# Changing a minibinder against an Acinetobacter DUF4398 protein

The target is a DUF4398 domain-containing protein from Acinetobacter dispersus.

Target sequence: MEFQVKKAVILTLIFFLIGCHNSELKRLNNDLKNLEQKEQELAKEAEKAVENCDNAVQKFKDEEKQNKDNAQEFAKAAAEICQSSVDYKEKQLEVAEKILLVQVEIIAEESKGK

Starting binder: MDIIEFIIMLYNEILSIEFFKDFKKKPKGKIEDPDDDSDDRLILAEELLVIVKKEKIILKKIKEEFKKIAEEPDD

Folding the sequences together gives this model.
């Protein structure tokens, strides 16, 4: 009875330790997958915002050559529109940083199994 | 620097910011146990973290400059 109980406790402890390690890697890989999906969504929005910024800059360049009286208004419009592209790029970088940190954590967790 | 060149410079700085997903990756051997994969990934991740921190600073400055232009009073 005591020998079988002690053997079961040892096996349970070993299984728990292996399960905690595997569970942490699974969590980290799920986090990575979710962050990568978020980054792809942000990349699409950033591409659209950059295109809008490019168009606004081009309109400003054209207007400045043709009618300097309106150039300030177009400069303000370009600056406002281009701020959105910066915002999306900042969000992409925040997610990219998180992706990199999770990848470092995954490498560290894998090294524990060496 | 006139305002046109400044806005174009800020725009080009936005375009030059590349995320690590767009890095050219070297052809990867499909070797079952490439010795340098985990070490290379760690070194790359650390280098990319430095780049990300620098790019965040640049974007913040660009945003502040655009905000100044957008908030300039006009008649």
């Amino acid at each position: 009875m005591e020998f079988q109980v002690k053997k079961a406790v040892i096996l349970t402890l070993i299984f728990f330790l292996i399960g905690c390690h595997n569970s942490e890697l699974k969590r980290l890989n799920n986090d990575l997958k979710n962050l990568e999906q978020k980054e792809q969504e942000l990349a699409k929005e950033a591409e659209k915002a950059v295109e809008n910024c490019d168009n606004a800059v081009q309109k400003f360049k054209d207007e400045e050559k043709q009618n300097k009286d309106n150039a300030q208004e177009f400069a303000k419009a370009a600056a406002e529109i281009c701020q959105s592209s910066v915002d999306y790029k900042e969000k992409q970088l925040e997610v990219a940083e998180k992706i990199l940190l999770v990848q470092v954590e995954i490498i560290a967790e894998e090294s524990k199994g060496k | 620097m006139d305002i046109i060149e400044f806005i174009i410079m800020l725009y080009n700085e936005i375009l030059s910011i590349e995320f690590f997903k767009d890095f050219k990756k070297k052809p990867k051997g499909k070797i079952e146990d490439p010795d340098d994969d985990s070490d290379d990934r760690l070194i790359l991740a650390e280098e990319l973290l430095v780049i990300v921190k620098k790019e965040k600073i640049i974007l913040k400055k660009i945003k502040e400059e655009f905000k100044k232009i957008a908030e300039e009073p006009d008649d």

All structures and outcomes here are computational predictions that have not been tested by experiment.

## K63N/D74H

Q: Binder K63, in helix 3, lies against target V86 and forms salt bridges with D87 and E90. Binder loop residue D74 grazes target Q72. Which binds more strongly, K63N/D74H or its parent, the starting binder?

A: The parent is predicted to be far stronger. N63 keeps target V86 but replaces both salt bridges with a hydrogen bond to D87, while H74 brushes target K76. Lost charge pairing is a plausible cause, though the two changes cannot be separated.

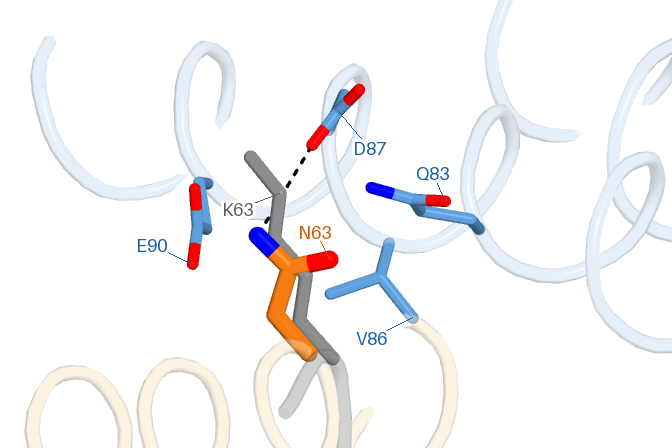
K63N is shown with the old side chain in gray, the new one in orange, and target Q83, V86, D87 and E90 in blue. The close-ups each come from a single predicted structure, whose polar contacts are dashed; the description keeps to bonds found in a majority of the models.

## I3L/I4T

Q: In binder helix 1, I3 hardly reaches target F60 and A75, while I4 rests on target F60 and E64. Would binding be better or worse after I3L/I4T?

A: Better, by prediction, and this mutant becomes the parent. L3 settles against target F60 and A75, and T4 keeps the old contacts while adding a hydrogen bond to target E64. Closer hydrophobic packing or a more polar neighbor for the glutamate could each help.

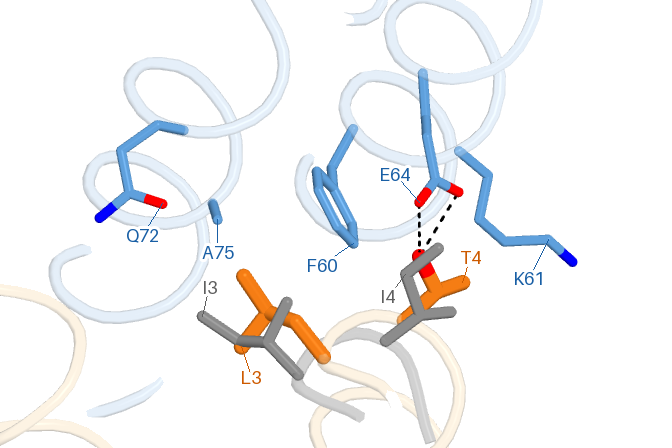
I3L/I4T is shown with target F60, K61, E64, Q72 and A75.

## I17V

Q: Binder loop residue I17 makes only glancing contact with target K89. Does I17V bind more tightly or more loosely than the parent?

A: Neither; predicted binding is similar, and the parent stays. V17 is just as peripheral, so the missing methyl group probably contributes little.

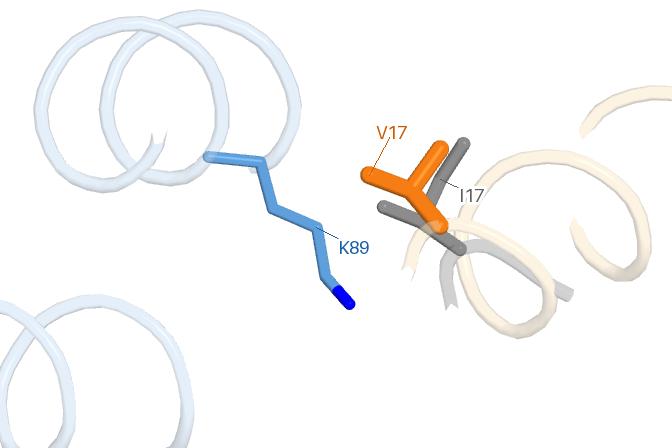
I17V is shown with target K89.

## L42I

Q: Binder L42, in helix 3, sits against target V104 and I107. Would L42I outcompete the parent for the target?

A: Plausibly not; they are modelled as evenly matched, and the parent is kept. I42 retains target I107 but loses V104, suggesting that the V104 contact is dispensable.

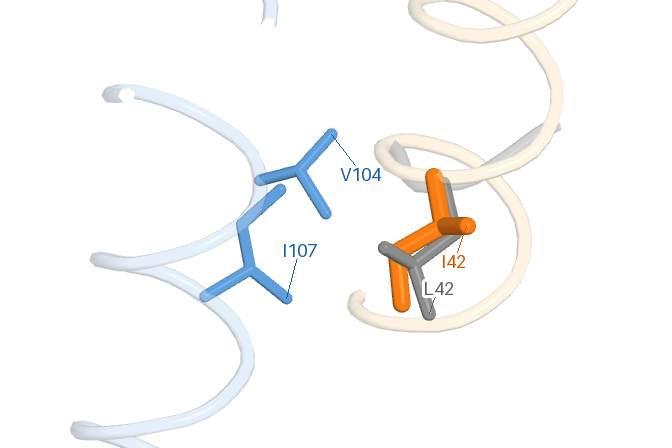
L42I is shown with target V104 and I107.

## P27N

Q: Binder P27, in helix 2, only skims target Q103. Where does P27N stand relative to the parent?

A: Far ahead in predicted binding, so it becomes the parent. N27 itself has no stable target contact. Elsewhere, binder F20 shifts from target K89 and L93 to E39 and A96, and the backbone of binder I14 gains a hydrogen bond to target K89. Proline cannot donate a helical backbone hydrogen bond, so replacing it may let helix 2 seat better.

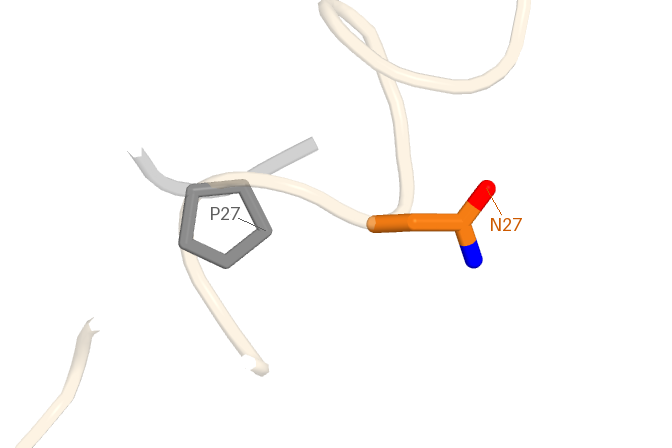
P27N is shown with the old binder laid onto the new pose and no target residue near enough to draw.

## L59A

Q: Binder L59, in helix 3, nestles among target V86, K89, E90 and L93. Rank L59A against the parent: which binds more strongly?

A: The parent is predicted to, and it stays. A59 scarcely reaches target V86, E90 and L93, and binder I14 loses its backbone bond to target K89. Alanine probably leaves a gap where leucine buries nonpolar surface.

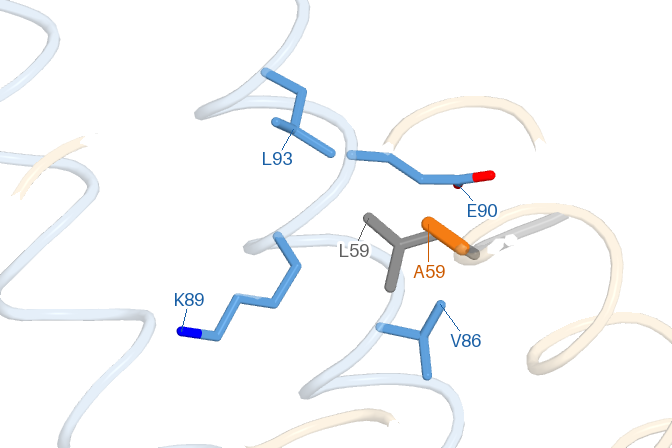
L59A is shown with target V86, K89, E90 and L93.

## R41K/L42K

Q: In binder helix 3, R41 touches target I107 and pairs with E110, while L42 covers target V104 and I107. Would binding be better or worse after R41K/L42K?

A: Far worse, by prediction, so neither change is kept. K41 still meets target I107 but lacks the salt bridge, and K42 only grazes I107. The lost ion pair, the new charge beside a hydrophobic patch, or both may be responsible.

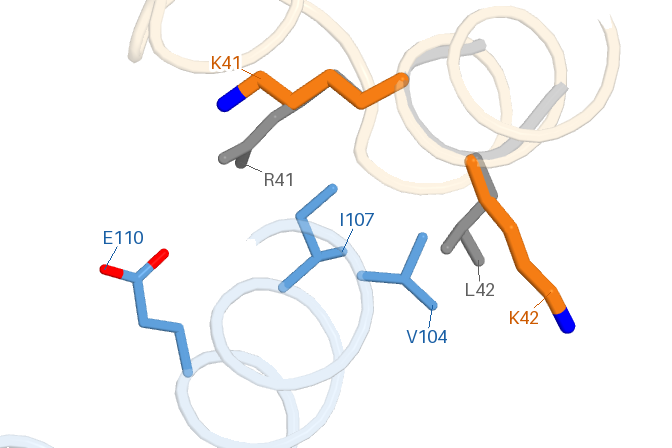
R41K/L42K is shown with target V104, I107 and E110.

## S38D

Q: Binder S38, in helix 3, hydrogen-bonds to target S111. Does S38D hold the target more tightly or more loosely than the parent?

A: Neither; it is expected to bind about as well, and the parent stays. D38 contacts target I107 and forms a salt bridge with K114, apparently exchanging one polar interaction for another of similar value.

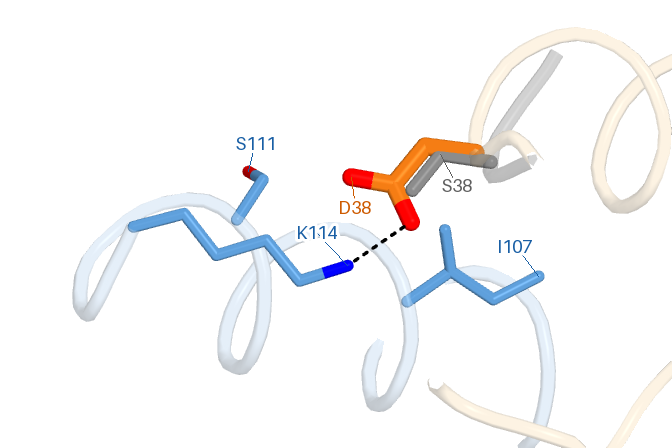
S38D is shown with target I107, S111 and K114.

## F23Y/P73I

Q: Binder F23, in helix 2, leans on target I99 and L100. Binder loop residue P73 has a backbone hydrogen bond to target Q72. Would F23Y/P73I outcompete the parent?

A: Probably not; computed binding is even, and the parent remains. Y23 keeps target I99 and swaps L100 for a hydrogen bond to Q103. I73 lies against target Q72, A75 and K76. Losses elsewhere, including binder F66's contact with target V86, may offset these gains.

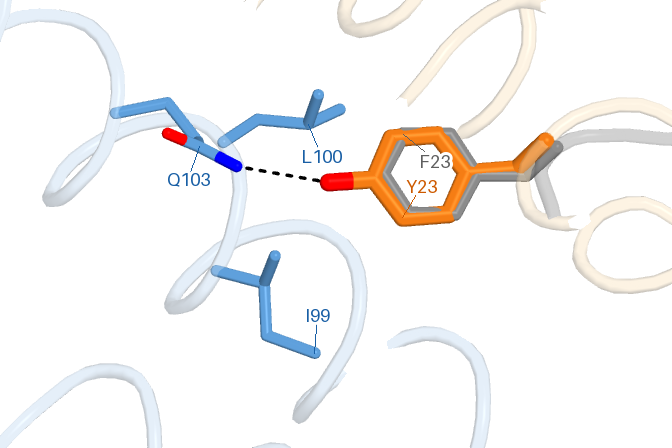
F23Y is shown with target I99, L100 and Q103.

## I14M/L48F

Q: Binder I14, in helix 1, contacts target V86 and K89, with a backbone hydrogen bond to the latter. Binder L48, in helix 3, meets target L100. Where does I14M/L48F stand relative to the parent?

A: Far behind in predicted binding, and it is dropped. M14 adds target S85 but loses the hydrogen bond, while F48 still meets target L100. Binder K28 and E32 lose their polar links to target E36 and Q103. Either new side chain could be disturbing the fit.

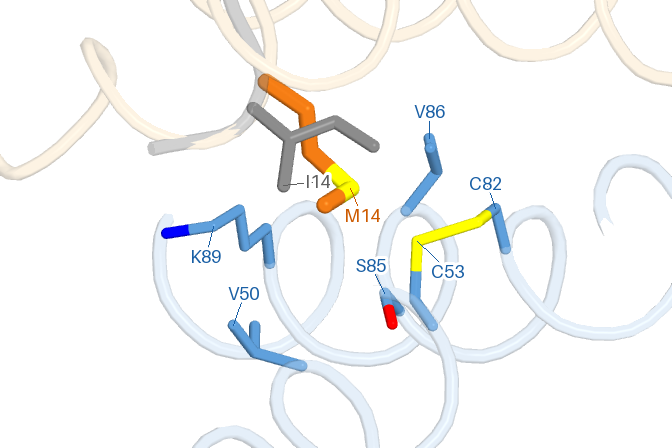
I14M is shown with target residues including S85, V86 and K89.

## T4A

Q: Binder T4, in helix 1, touches target F60 and E64 and hydrogen-bonds to E64. Which binds more strongly, T4A or the parent?

A: Neither; the predictions look equivalent, and T4 stays. A4 keeps only target F60. The hydrogen bond therefore seems dispensable and is unlikely to explain the gain from I3L/I4T.

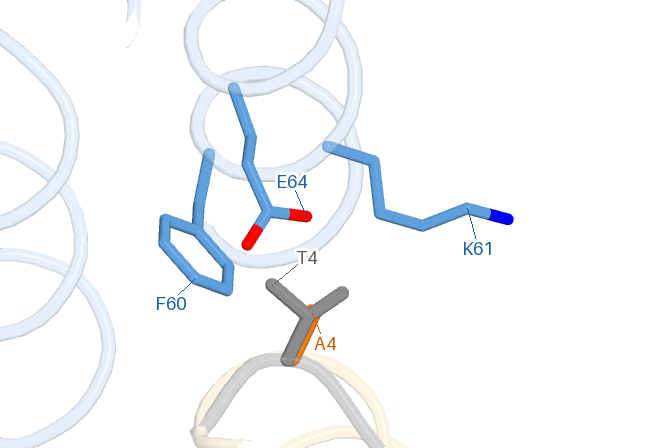
T4A is shown with target F60, K61 and E64.

## L42I with N27 present

Q: In the current parent, helix 3 residue L42 still contacts target V104 and I107. Would binding now be better or worse after L42I?

A: Neither; it is again predicted to be similar, and L42 stays. I42 once more keeps target I107 without V104, so either aliphatic isomer seems adequate.

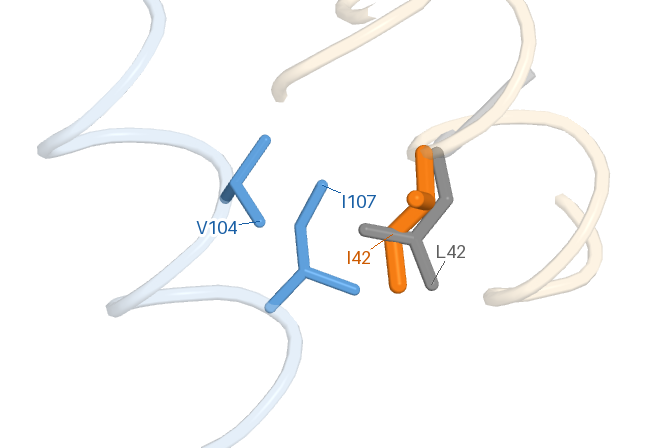
L42I is shown beside target V104 and I107.

## K60G

Q: Binder K60, in helix 3, just brushes target E90. Does K60G bind more tightly or more loosely than the parent?

A: Neither, by prediction, and the parent is kept. G60 is similarly marginal to target E90. The lysine probably adds little, and glycine's tendency to weaken helices has no evident cost here.

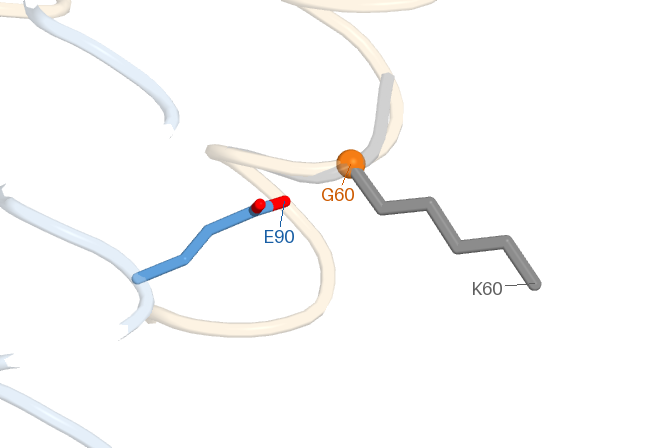
K60G is shown with target E90.

## L59V/F66L

Q: In binder helix 3, L59 contacts target V86, K89, E90 and L93, and F66 covers target A79, C82, Q83 and V86. Would L59V/F66L outcompete the parent?

A: No, it is predicted to lose by a wide margin and is dropped. V59 loses target V86, while L66 keeps the same neighbors. Helix 1 also shifts its contacts, with binder I7 leaving target A75. Smaller side chains may underfill this surface, but neither change can be singled out.

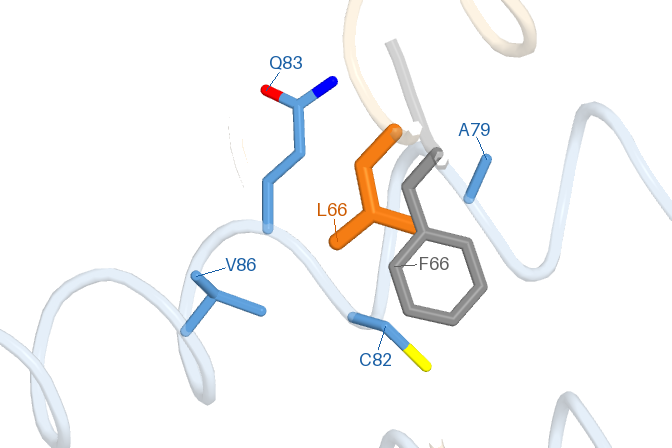
F66L is shown with target A79, C82, Q83 and V86.

## L48F

Q: Binder L48, in helix 3, rests on target L100. Where does L48F alone stand relative to the parent?

A: Far behind in modelled binding, so L48 stays. F48 still touches target L100, but binder F19 loses target A96, and binder F20 loses target E39 and I99. The bulky ring may displace helix 2. This change could suffice to explain I14M/L48F, leaving the effect of I14M unknown.

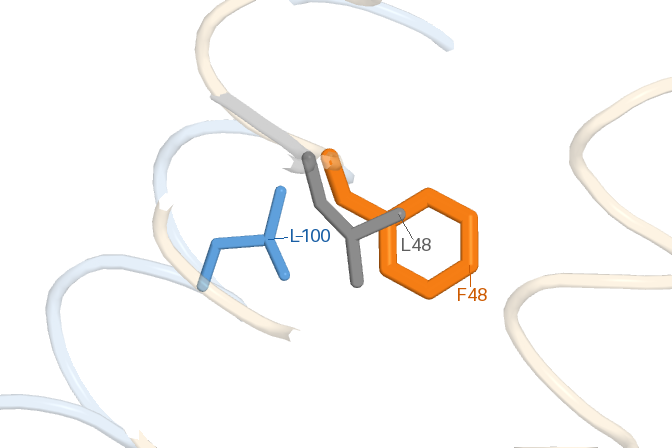
L48F is shown with target L100.

## L59F

Q: Binder L59, in helix 3, fills the space between target V86, K89, E90 and L93. Rank L59F against the parent: which binds more strongly?

A: The parent, by prediction, and it stays. F59 loses target E90, and binder I14 and I17 lose their backbone bonds to target K89. Since alanine also falls short, this site seems to favor leucine's size and shape.

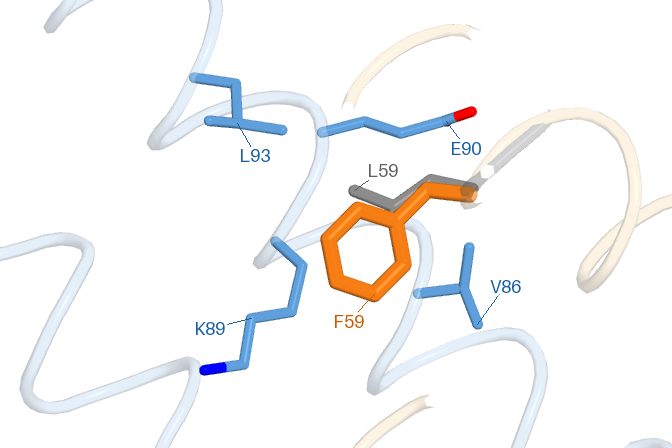
L59F is shown with target V86, K89, E90 and L93.

## L42F

Q: Binder L42, in helix 3, spans target V104 and I107. Would binding be better or worse after L42F?

A: Worse, according to the prediction, so L42 remains. F42 keeps target V104 but loses I107, the reverse of isoleucine, and binder I14 and I17 lose their backbone bonds to target K89. The mutants at this position together suggest that target I107 is the more valuable partner.

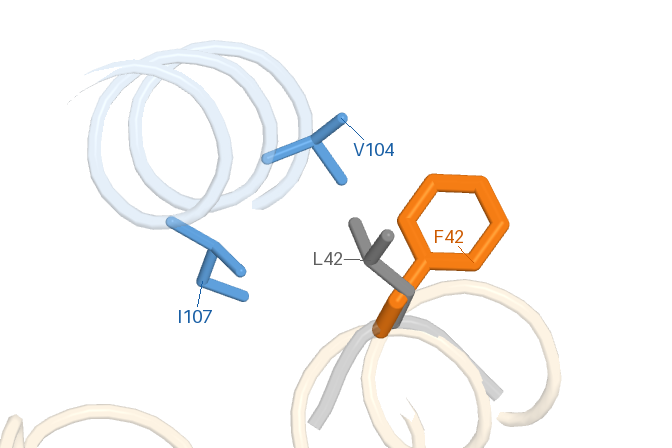
L42F is shown with target V104 and I107.

## Y11K/K56S

Q: Binder Y11, in helix 1, lies on target C53, D54 and V57 and hydrogen-bonds to D54. Binder K56, in helix 3, touches target L93 and pairs with E94 and E97. Does Y11K/K56S bind more tightly or more loosely than the parent?

A: Far more loosely, by prediction, and it is dropped. K11 keeps the same neighbors and forms a salt bridge with target D54, while S56 hardly reaches target L93 and loses both ion pairs. The new bridge apparently cannot make up for losing the ring, the lysine at 56, or both.

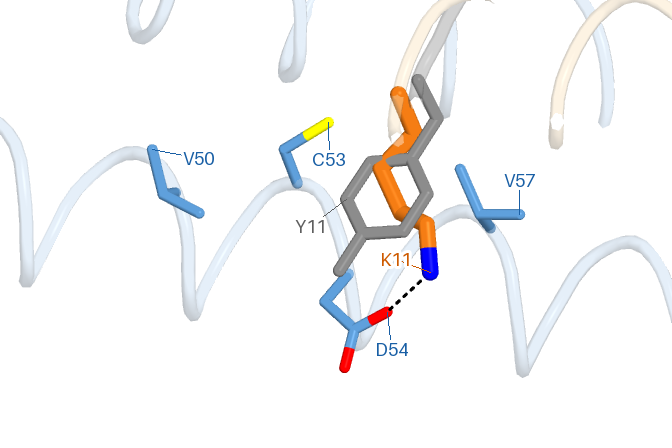
Y11K is shown with target V50, C53, D54 and V57.

## E32L

Q: Binder E32, in helix 2, hydrogen-bonds to target Q103 and sits near the like charge of target E36. Would E32L outcompete the parent?

A: No, it is expected to lose, and E32 stays. Binder L32 contacts target Q103 and I106, but its side chain cannot hydrogen-bond, and binder S38 loses its bond to target S111. These polar links may be worth more than relief from charge repulsion.

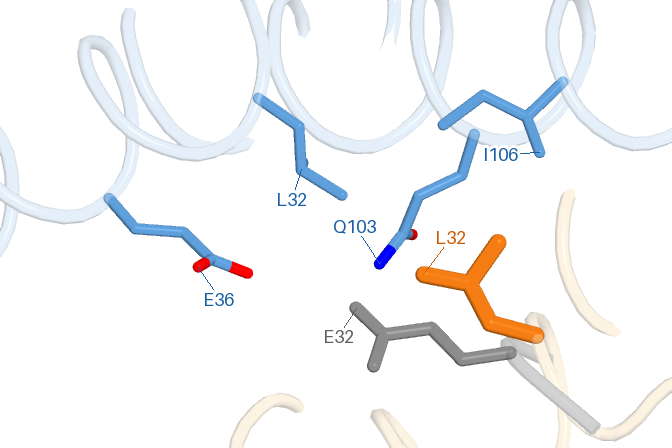
Binder change E32L is shown with target L32, E36, Q103 and I106.

## What the target wants from a binder

The best design carries I3L/I4T/P27N and is predicted, with a confidently modelled interface, to bind far better than the starting binder.

Final binder: MDLTEFIIMLYNEILSIEFFKDFKKKNKGKIEDPDDDSDDRLILAEELLVIVKKEKIILKKIKEEFKKIAEEPDD

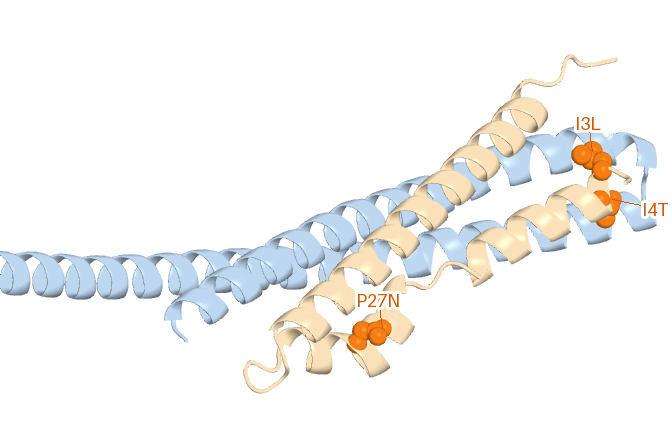
The final complex shows the target in pale blue, the binder in pale orange and the I3L/I4T/P27N side chains as orange spheres.

The predictions favor well-fitted aliphatic side chains along binder helix 3: leucine at 59 against target V86 and L93, leucine at 48 against target L100, and leucine or isoleucine at 42 against target I107. They disfavor phenylalanine at all three positions, and alanine at 59.

They also favor keeping binder R41, K56 and K63 opposite the target's acidic residues, and the aromatic binder residues Y11 and F66, although this evidence comes only from paired changes. In helix 1, L3 with threonine or alanine at 4 suits the surface around target F60.

In helix 2, the predictions prefer asparagine to proline at 27, possibly for how it positions binder F20, and hydrogen-bonding glutamate to leucine at 32. Binder positions 17, 38 and 60 tolerate the changes tried. Overall, the predictions favor preserving side-chain fit and existing polar links, and an added contact alone does not reliably improve computed binding.